Editing a minibinder against a putative ATP-grasp carboligase

The target is a putative ATP-grasp superfamily ATP-dependent carboligase from the Terrabacteria group.

Target sequence: MLFRRFDNLMIQEFMDGIEYGADVYIDLLSNEPVSIFIKEKLKMRAGETDKSVSVKDEHLFELITDFVKVAGFKGIIDINVFKVNGEYYISEVNPRFGGGYPYAYECGVNVPEMIIHNILGNENDDLIGRYDEGVYMMKFNEIKVKGTLK

Starting binder sequence: MFDFNFDDDDDDEDEISFLEIFARMVKKHGIDVEDVLSALKSLIRYVIEFGMEEDVKEMLKEIKKKQPPDDKEVIKELIEKLEKLAKDEEKS

Modelled complex:
Amino acid sequence: MLFRRFDNLMIQEFMDGIEYGADVYIDLLSNEPVSIFIKEKLKMRAGETDKSVSVKDEHLFELITDFVKVAGFKGIIDINVFKVNGEYYISEVNPRFGGGYPYAYECGVNVPEMIIHNILGNENDDLIGRYDEGVYMMKFNEIKVKGTLK
Amino acid sequence: MFDFNFDDDDDDEDEISFLEIFARMVKKHGIDVEDVLSALKSLIRYVIEFGMEEDVKEMLKEIKKKQPPDDKEVIKELIEKLEKLAKDEEKS
């Protein structure tokens, strides 16, 4: 994956492709990506709950690895990627935990632990692709009551 | 906040400070202090925003069991900070 600038026409074409979200941790000691979690965002009919599924894609792991190393990111980042005509394009990068990261946690991706390892002076092992694949995740509208689980 | 005790060869638990944590990490491994601060802020925000206090505390307790004494104290202080921030957020 090459980092590309988008104009409005290219953005429109990318919105028609397959959309992925990635939660990535770049180790603070080694400066290498040590965790890449990928989910495919499933297209939904109007009015249905958003759905995602955890996936593993070695080509996408390599492209994200190359991208973050060239860009020089560190720590936790949230990446959006489109696949259009067999090619991957990075469309958004946010240096924070993404809203979908709790699903990565449920699939076995423990970035909080990776952060603690680093602040204690320890490098993390290579954990890229080390998570439960094929796990469906659904986002629901919900009413939250402070201090109560429903 | 943590305080440093520079008069003693050993860390004094009553005077351990946030600055001591950062100084140890910068000195030991050459980690940029800004990167450590950013990572800690991200972790704290994650815990508060997603309600992950208990999960992260349990993880910290497990990590603590395997650490040397001075690193156990660092983890103890992190647990206490998370508890304090979670309590303050509930009262806000």
């Amino acid at each position: 994956m090459l980092f590309r600038r988008f104009d409005n026409l290219m953005i429109q074409e990318f919105m028609d492709g397959i959309e992925y979200g990635a939660d990535v941790y770049i180790d603070l000691l080694s400066n290498e990506p040590v965790s890449i979690f990928i989910k495919e965002k499933l297209k939904m009919r109007a009015g249905e709950t958003d759905k995602s599924v955890s996936v593993k894609d070695e080509h996408l792991f390599e492209l994200i690895t190359d991208f973050v190393k060239v860009a020089g990111f560190k720590g936790i980042i949230d990446i959006n990627v489109f696949k259009v005509n067999g090619e991957y394009y990075i469309s958004e990068v946010n240096p924070r935990f993404g809203g979908g990261y709790p699903y990565a946690y449920e699939c076995g991706v423990n970035v909080p632990e990776m952060i603690i390892h680093n602040i204690l002076g320890n490098e993390n092992d290579d954990l890229i692709g080390r998570y439960d694949e094929g796990v469906y995740m659904m986002k629901f509208n919900e009413i939250k009551v402070k201090g109560t689980l429903k | 906040m943590f305080d440093f005790n520079f008069d003693d060869d050993d860390d004094d638990e009553d005077e351990i400070s946030f600055l001591e944590i950062f100084a140890r990490m910068v000195k030991k491994h050459g980690i940029d202090v800004e990167d450590v601060l950013s990572a800690l802020k991200s972790l704290i925000r994650y815990v508060i925003e997603f309600g992950m206090e208990e999960d992260v505390k349990e993880m910290l307790k497990e990590i603590k069991k395997k650490q040397p004494p001075d690193d156990k104290e660092v983890i103890k202080e992190l647990i206490e900070k998370l508890e304090k921030l979670a309590k303050d957020e509930e009262k806000s």

Every structure and every effect on binding described here is a computed prediction, not a measurement.

Is the first step, L43Q+Y46R+D71Q, an upgrade over the starting binder? No, it's a large predicted downgrade. On the binder's second helix, Leu43 originally sits against target Pro112, Ile115 and Ile116, and Tyr46 against target Phe97, Tyr101 and Pro112. Binder Asp71, on the fourth helix, meets target Leu120. The variant cannot be placed reliably, plausibly because glutamine and arginine bring polar groups into a hydrophobic patch.

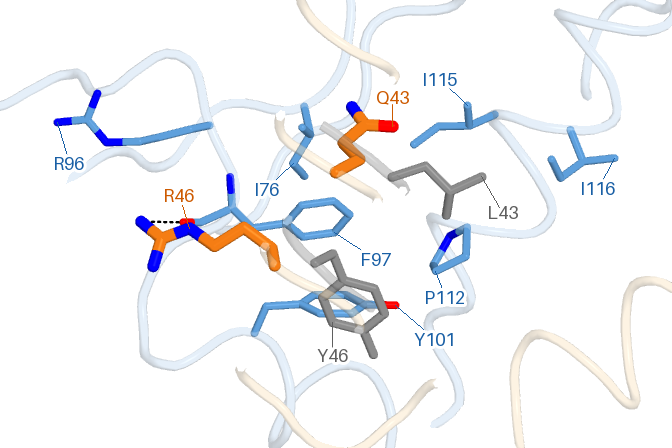
L43Q+Y46R near target Phe97, Tyr101, Pro112 and Ile116, with old side chains gray, new ones orange and target residues blue. Dashes in these pictures mark polar contacts in a single prediction; the text counts only contacts that most of the models share.

Does M52V+D55M+I63W represent an improvement in binding? No, a severe regression is predicted. Along the binder's third helix, Met52 rests on target Tyr105, Asp55 grazes the same ring, and Ile63 meets target Ile116. The edited binder has no dependable placement. Tryptophan may be too bulky and valine too short, but these effects cannot be separated.

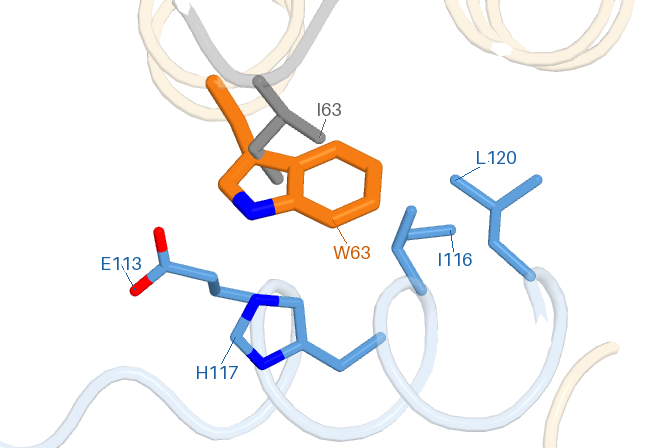
I63W beside target Glu113, Ile116, His117 and Leu120.

Could you tell me whether F50L+E90R improves affinity? No, predicted affinity drops. Binder Phe50, on the second helix, covers target Gly99 and Pro102, whereas leucine reaches only the proline. On the fourth helix, binder Glu90 brushes target Lys146, and arginine finds no lasting partner. Losing the broad ring probably matters, even though binder Ile31 gains target Ile119 and binder Asp55 settles onto target Tyr105.

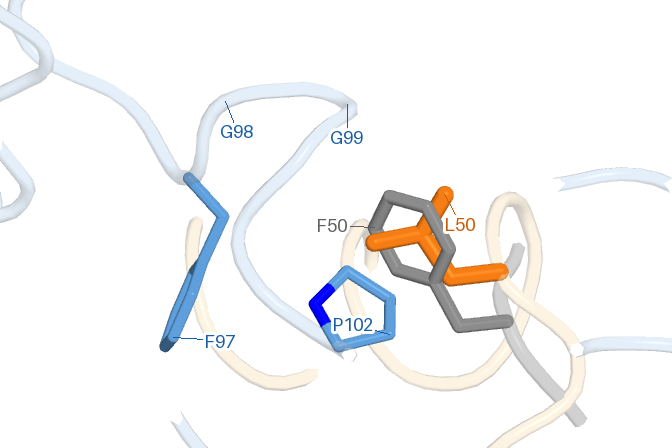
F50L beside target Phe97, Gly98, Gly99 and Pro102.

Is R24Q+S42Q an upgrade over the running best, still the starting design? Yes, it's a predicted upgrade, and both edits are carried forward. On the second helix, binder Ser42 touches only target Phe97, while the longer glutamine also reaches target Ile76 and Arg96. Binder position 24, on the first helix, has no stable contact before or after. The extra reach at 42 is the likelier cause, though it is not tested alone.

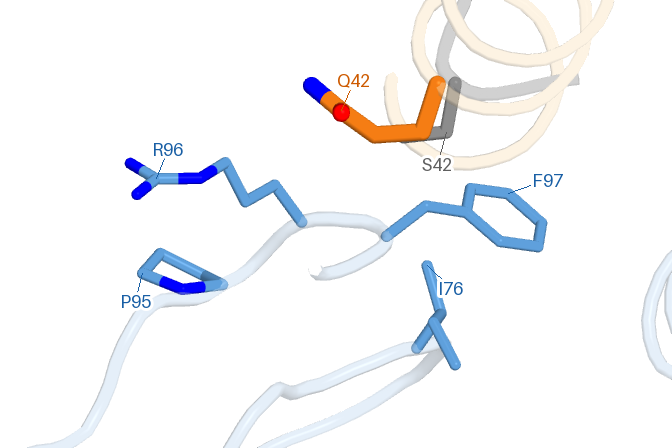
S42Q beside target Ile76, Pro95, Arg96 and Phe97.

Does the I31V+M59L variant improve binding to the target? No, it's a computed regression. Valine in the binder's loop keeps Ile31's contact with target Leu29, and leucine on the third helix keeps Met59's contacts with target Pro112 and Glu113. Both edits preserve hydrophobic character, and the contacts do not explain the decline.

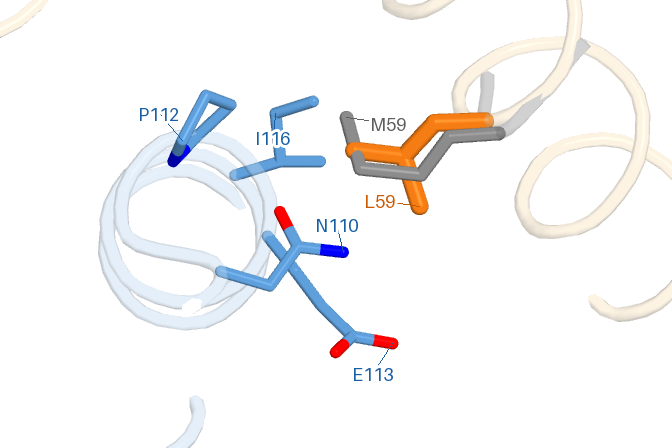
M59L beside target Asn110, Pro112, Glu113 and Ile116.

Would D35S+I75T improve this binder's affinity? No, modelled affinity drops sharply. In the running best, binder Asp35 on the second helix forms a salt bridge with target Lys74, and binder Ile75 on the fourth leans on target Leu120. No trustworthy complex emerges for the variant. Serine removes a charge and threonine reduces hydrophobic surface, so either could be responsible.

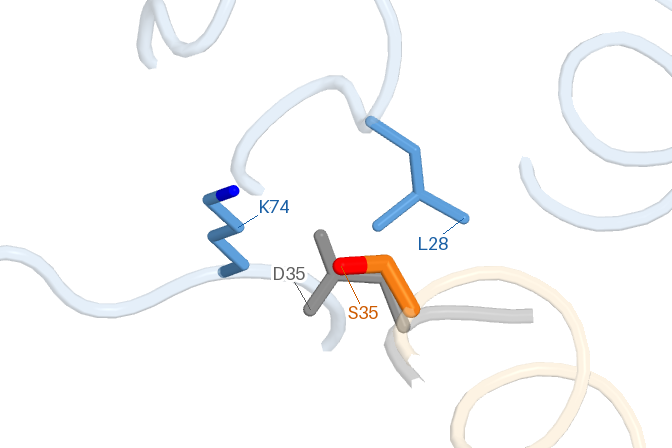
D35S beside target Leu28 and Lys74.

Is H29Q+M59H+D71W an upgrade for binding? No, it's a steep predicted downgrade. Binder His29, on the first helix, hydrogen-bonds to the backbone of target Leu120 and lies against that residue and Gly121. Binder Met59 covers target Pro112 and Glu113, while binder Asp71 adjoins target Leu120. This step alters shape or polarity at each site and leaves the binder's position uncertain, so no single edit can be blamed.

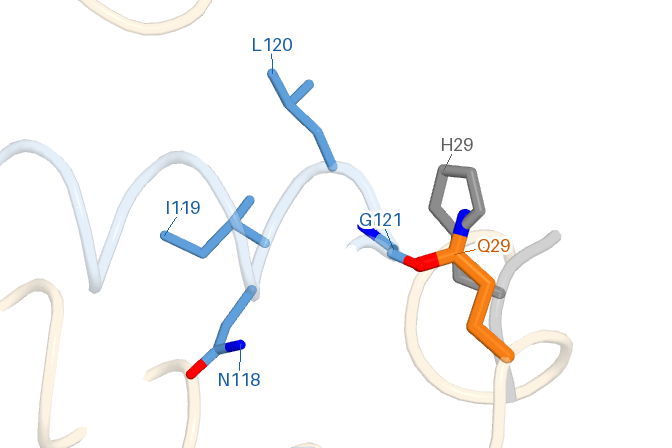
H29Q beside target Asn118, Ile119, Leu120 and Gly121.

Does M25F+F50Q+M59R represent an improvement? No, binding is predicted to regress. On the first helix, binder position 25 trades target Ile119 for Leu120. Binder Gln50 loses target Gly99 and only skims Pro102. Binder Arg59 gains a salt bridge with target Glu113 but gives up Pro112. Binder Ile63 also leaves target Ile116, and binder Gln67 and Asp71 leave target Leu120. The new charge pair apparently cannot repay so much lost packing.

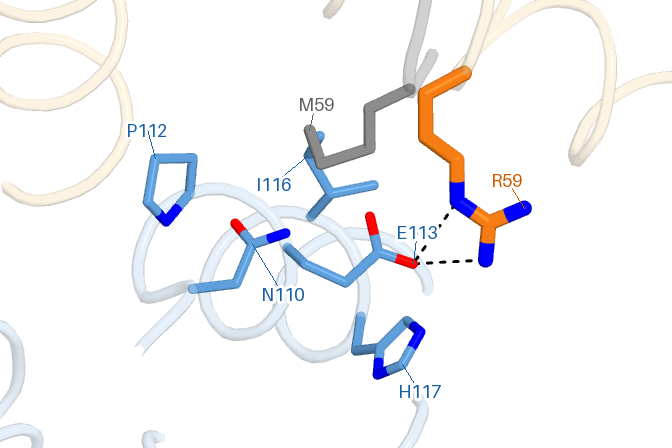
M59R beside target Pro112, Glu113, Ile116 and His117.

Can you say whether L40S+L43K+F50D improves affinity? No, expected affinity falls a long way. On the binder's second helix, Leu40 normally meets target Ile119, Leu43 the target patch around Pro112, and Phe50 target Gly99 and Pro102. The variant has no convincing bound arrangement. Burying polar or charged groups without partners is costly, which probably makes these replacements a poor match for such nonpolar surfaces.

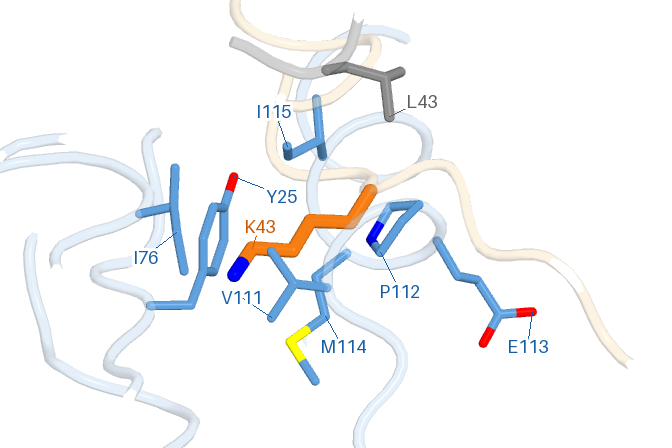
L43K, with the variant laid onto the earlier design's pose, near target Val111, Pro112 and Ile115.

Is Q42L+L43F+D55E an upgrade over the running best? No, it's a modelled downgrade. Binder Leu42 keeps target Phe97 but loses Ile76 and Arg96, undoing glutamine's gain. Binder Phe43 holds target Pro112 and Ile116 but misses Ile115. Binder position 55 still only grazes target Tyr105, and binder Asp35 loses its packing against target Lys74. Fit seems to count for more here than added bulk or hydrophobicity.

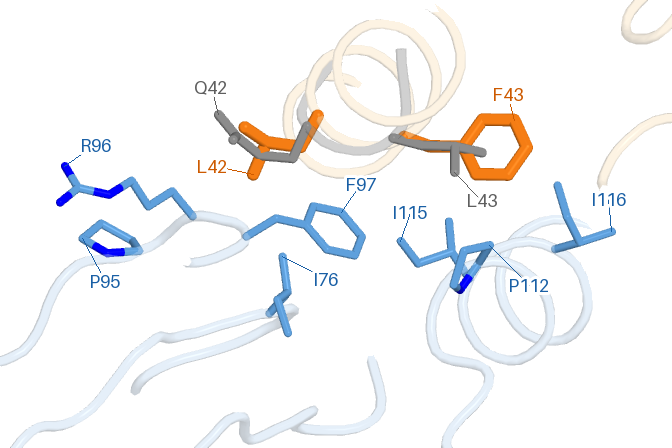
Q42L+L43F near target Ile76, Arg96, Phe97, Pro112 and Ile115.

Does the H29L+D35Q variant bind the target better? No, the prediction is a large regression. Binder Leu29 stays against target Gly121 but loses histidine's packing and backbone hydrogen bond with target Leu120. Binder Gln35 still touches target Lys74 but, being neutral, cannot form aspartate's salt bridge. Staying nearby appears to be no substitute for at least one of these polar interactions.

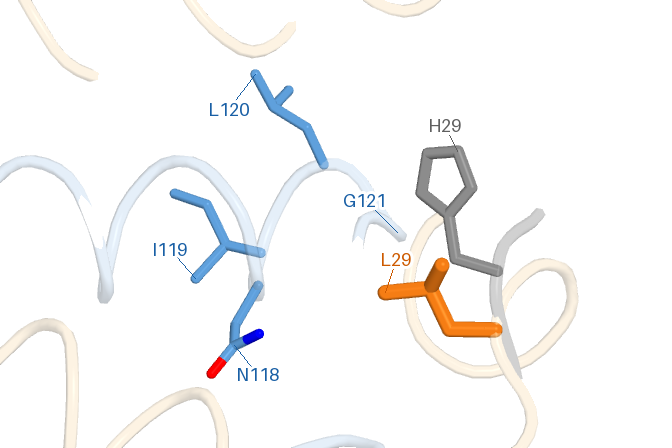
H29L beside target Asn118, Ile119, Leu120 and Gly121.

Could you tell me whether Y46L+M52S+D71N raises affinity? No, computed affinity drops steeply. Binder Leu46 retains target Phe97 and Tyr101 but not Pro112, binder Ser52 loses methionine's hold on target Tyr105, and binder Asn71 stays on target Leu120. Binder Ile63 gains target Pro112 and Glu113, while binder Met59, Leu60 and Gln67 part from target Glu113, Ile116 and Leu120, respectively. Shortening position 52 may help unsettle the third helix.

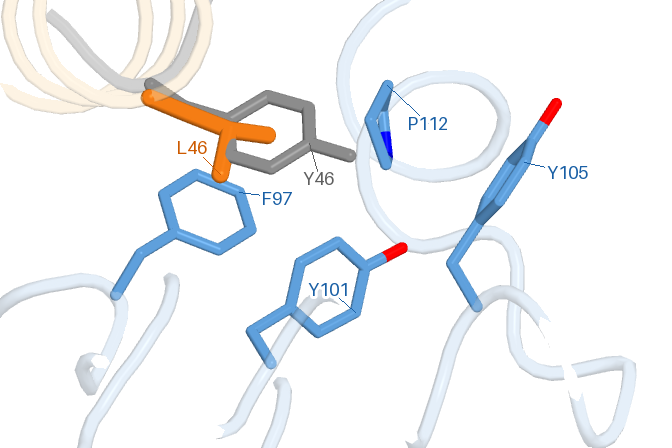
Y46L beside target Phe97, Tyr101, Tyr105 and Pro112.

Is L43Y+F50L+D55Q an upgrade for binding? No, it's a major predicted downgrade, with no reliable placement on the target. Tyrosine may crowd the spot where binder Leu43 fits against target Pro112, Ile115 and Ile116. F50L again removes the ring over target Gly99 and Pro102, while binder Asp55 has only a faint contact with target Tyr105 to lose.

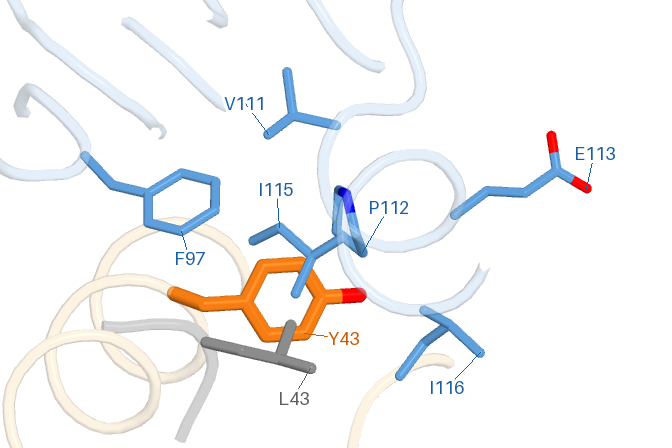
L43Y, with the variant laid onto the earlier design's pose, near target Phe97, Pro112, Ile115 and Ile116.

Does D55L+I63V represent an improvement in binding? No, a large regression is computed. Binder Leu55 engages target Tyr105 more fully than aspartate, and binder Val63 adds target Glu113 to Ile116. Binder Gln42 gains a hydrogen bond to the backbone of target Pro95, and binder Met52 and Met59 gain target Pro102 and Tyr105, respectively. However, binder Leu43, Tyr46 and Phe50 lose target Ile115, Pro112 and Pro102, in that order. The seating of the second helix may outweigh those gains.

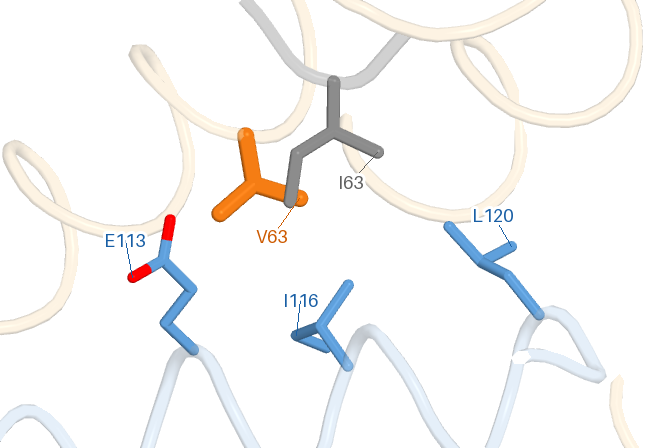
I63V beside target Glu113, Ile116 and Leu120.

Would L60Y+L78F improve affinity for the target? No, predicted affinity falls sharply. Binder Leu60, on the third helix, presses against target Ile116, which tyrosine scarcely touches. On the fourth helix, binder Leu78 brushes that same residue, and phenylalanine keeps no contact. Binder Ile31, Met59 and Ile63 gain target Leu28, Ile116 and His117, respectively, but binder Asp71 loses target Leu120. The larger rings may disturb how the helices nest.

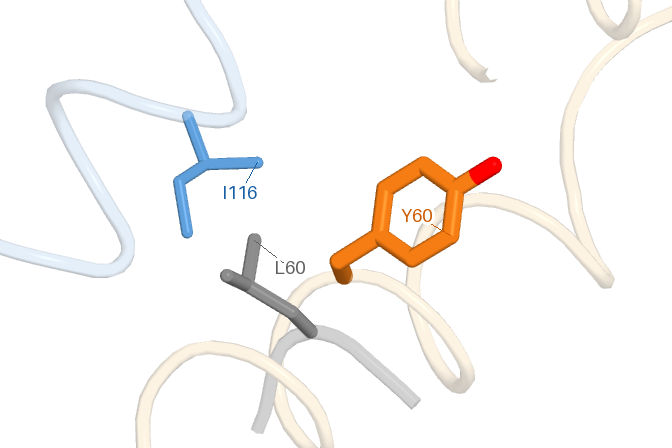
L60Y beside target Ile116.

Is K28M+Y46M+D71Q an upgrade over the running best? Yes, it's a predicted upgrade, and all three edits are carried forward. Binder position 28, on the first helix, has no lasting target contact either way. Binder Met46 keeps target Phe97 and Tyr101 but releases Pro112, and binder Gln71 stays on target Leu120. Binder Asp55 and Val56 now rest on target Tyr105 and Pro112, respectively, while binder Asp35 loses packing against target Lys74 but keeps the salt bridge. Leucine at 46 has the same partners in a much poorer variant, so those contacts alone cannot explain the gain. The third helix may sit better, but no edit can be singled out.

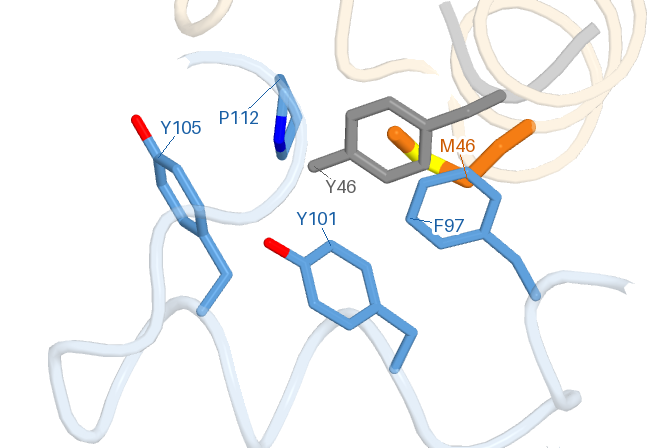
Y46M beside target Phe97, Tyr101, Tyr105 and Pro112.

Does I31V+E89Q represent an improvement? No; predicted binding is about the same, and the running best stands. In the binder's loop, Ile31 touches target Leu28 and Leu29, while valine keeps only the latter. Binder position 89, on the fourth helix, has no steady partner before or after. Binder His29 gains contact with target Leu120, perhaps offsetting the loss.

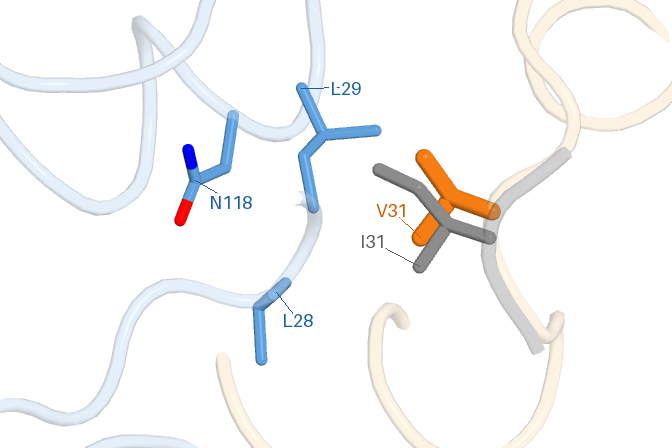
I31V beside target Leu28, Leu29 and Asn118.

The best design overall carries R24Q+K28M+S42Q+Y46M+D71Q. It is predicted to bind far better than the start, and its interface is modelled with confidence.

Final binder sequence: MFDFNFDDDDDDEDEISFLEIFAQMVKMHGIDVEDVLSALKQLIRMVIEFGMEEDVKEMLKEIKKKQPPDQKEVIKELIEKLEKLAKDEEKS

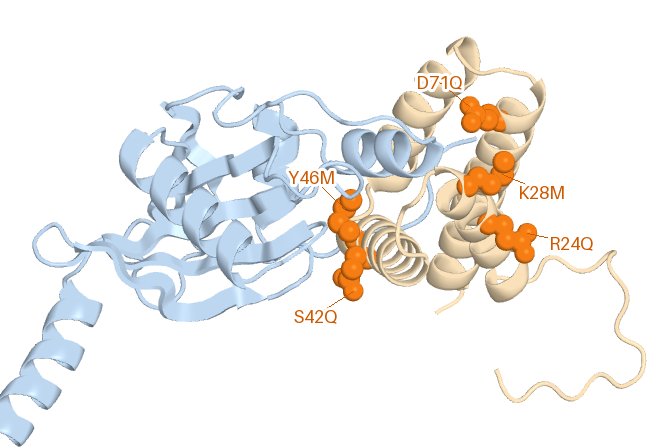
The whole final complex, with the target pale blue, the binder pale orange and side chains that differ from the start as orange spheres.

What does this target want from a binder? The predictions favor close hydrophobic packing along the target helix bearing Pro112, Ile116, Ile119 and Leu120, supplied by binder residues such as Leu40, Leu43, Met59, Leu60, Ile63 and Ile75. Along the target stretch from Arg96 to Tyr105, they favor a binder with glutamine's reach at 42, methionine or tyrosine at 46, an aromatic ring at 50 and a long nonpolar side chain at 52. At the edges, they favor binder Asp35 paired with target Lys74, binder His29 beside target Gly121, and a polar residue such as binder Gln71 against target Leu120.

The predictions disfavor polar or charged replacements at binder positions 40, 43 and 50, aromatic bulk at 43, 60 and 63, shorter side chains at 52, and loss of the charge at 35. Because every step combines edits, these preferences are inferences: D71Q appears in both a large decline and an improvement. Overall, the predictions favor extending the interface while keeping most of the existing packing in place.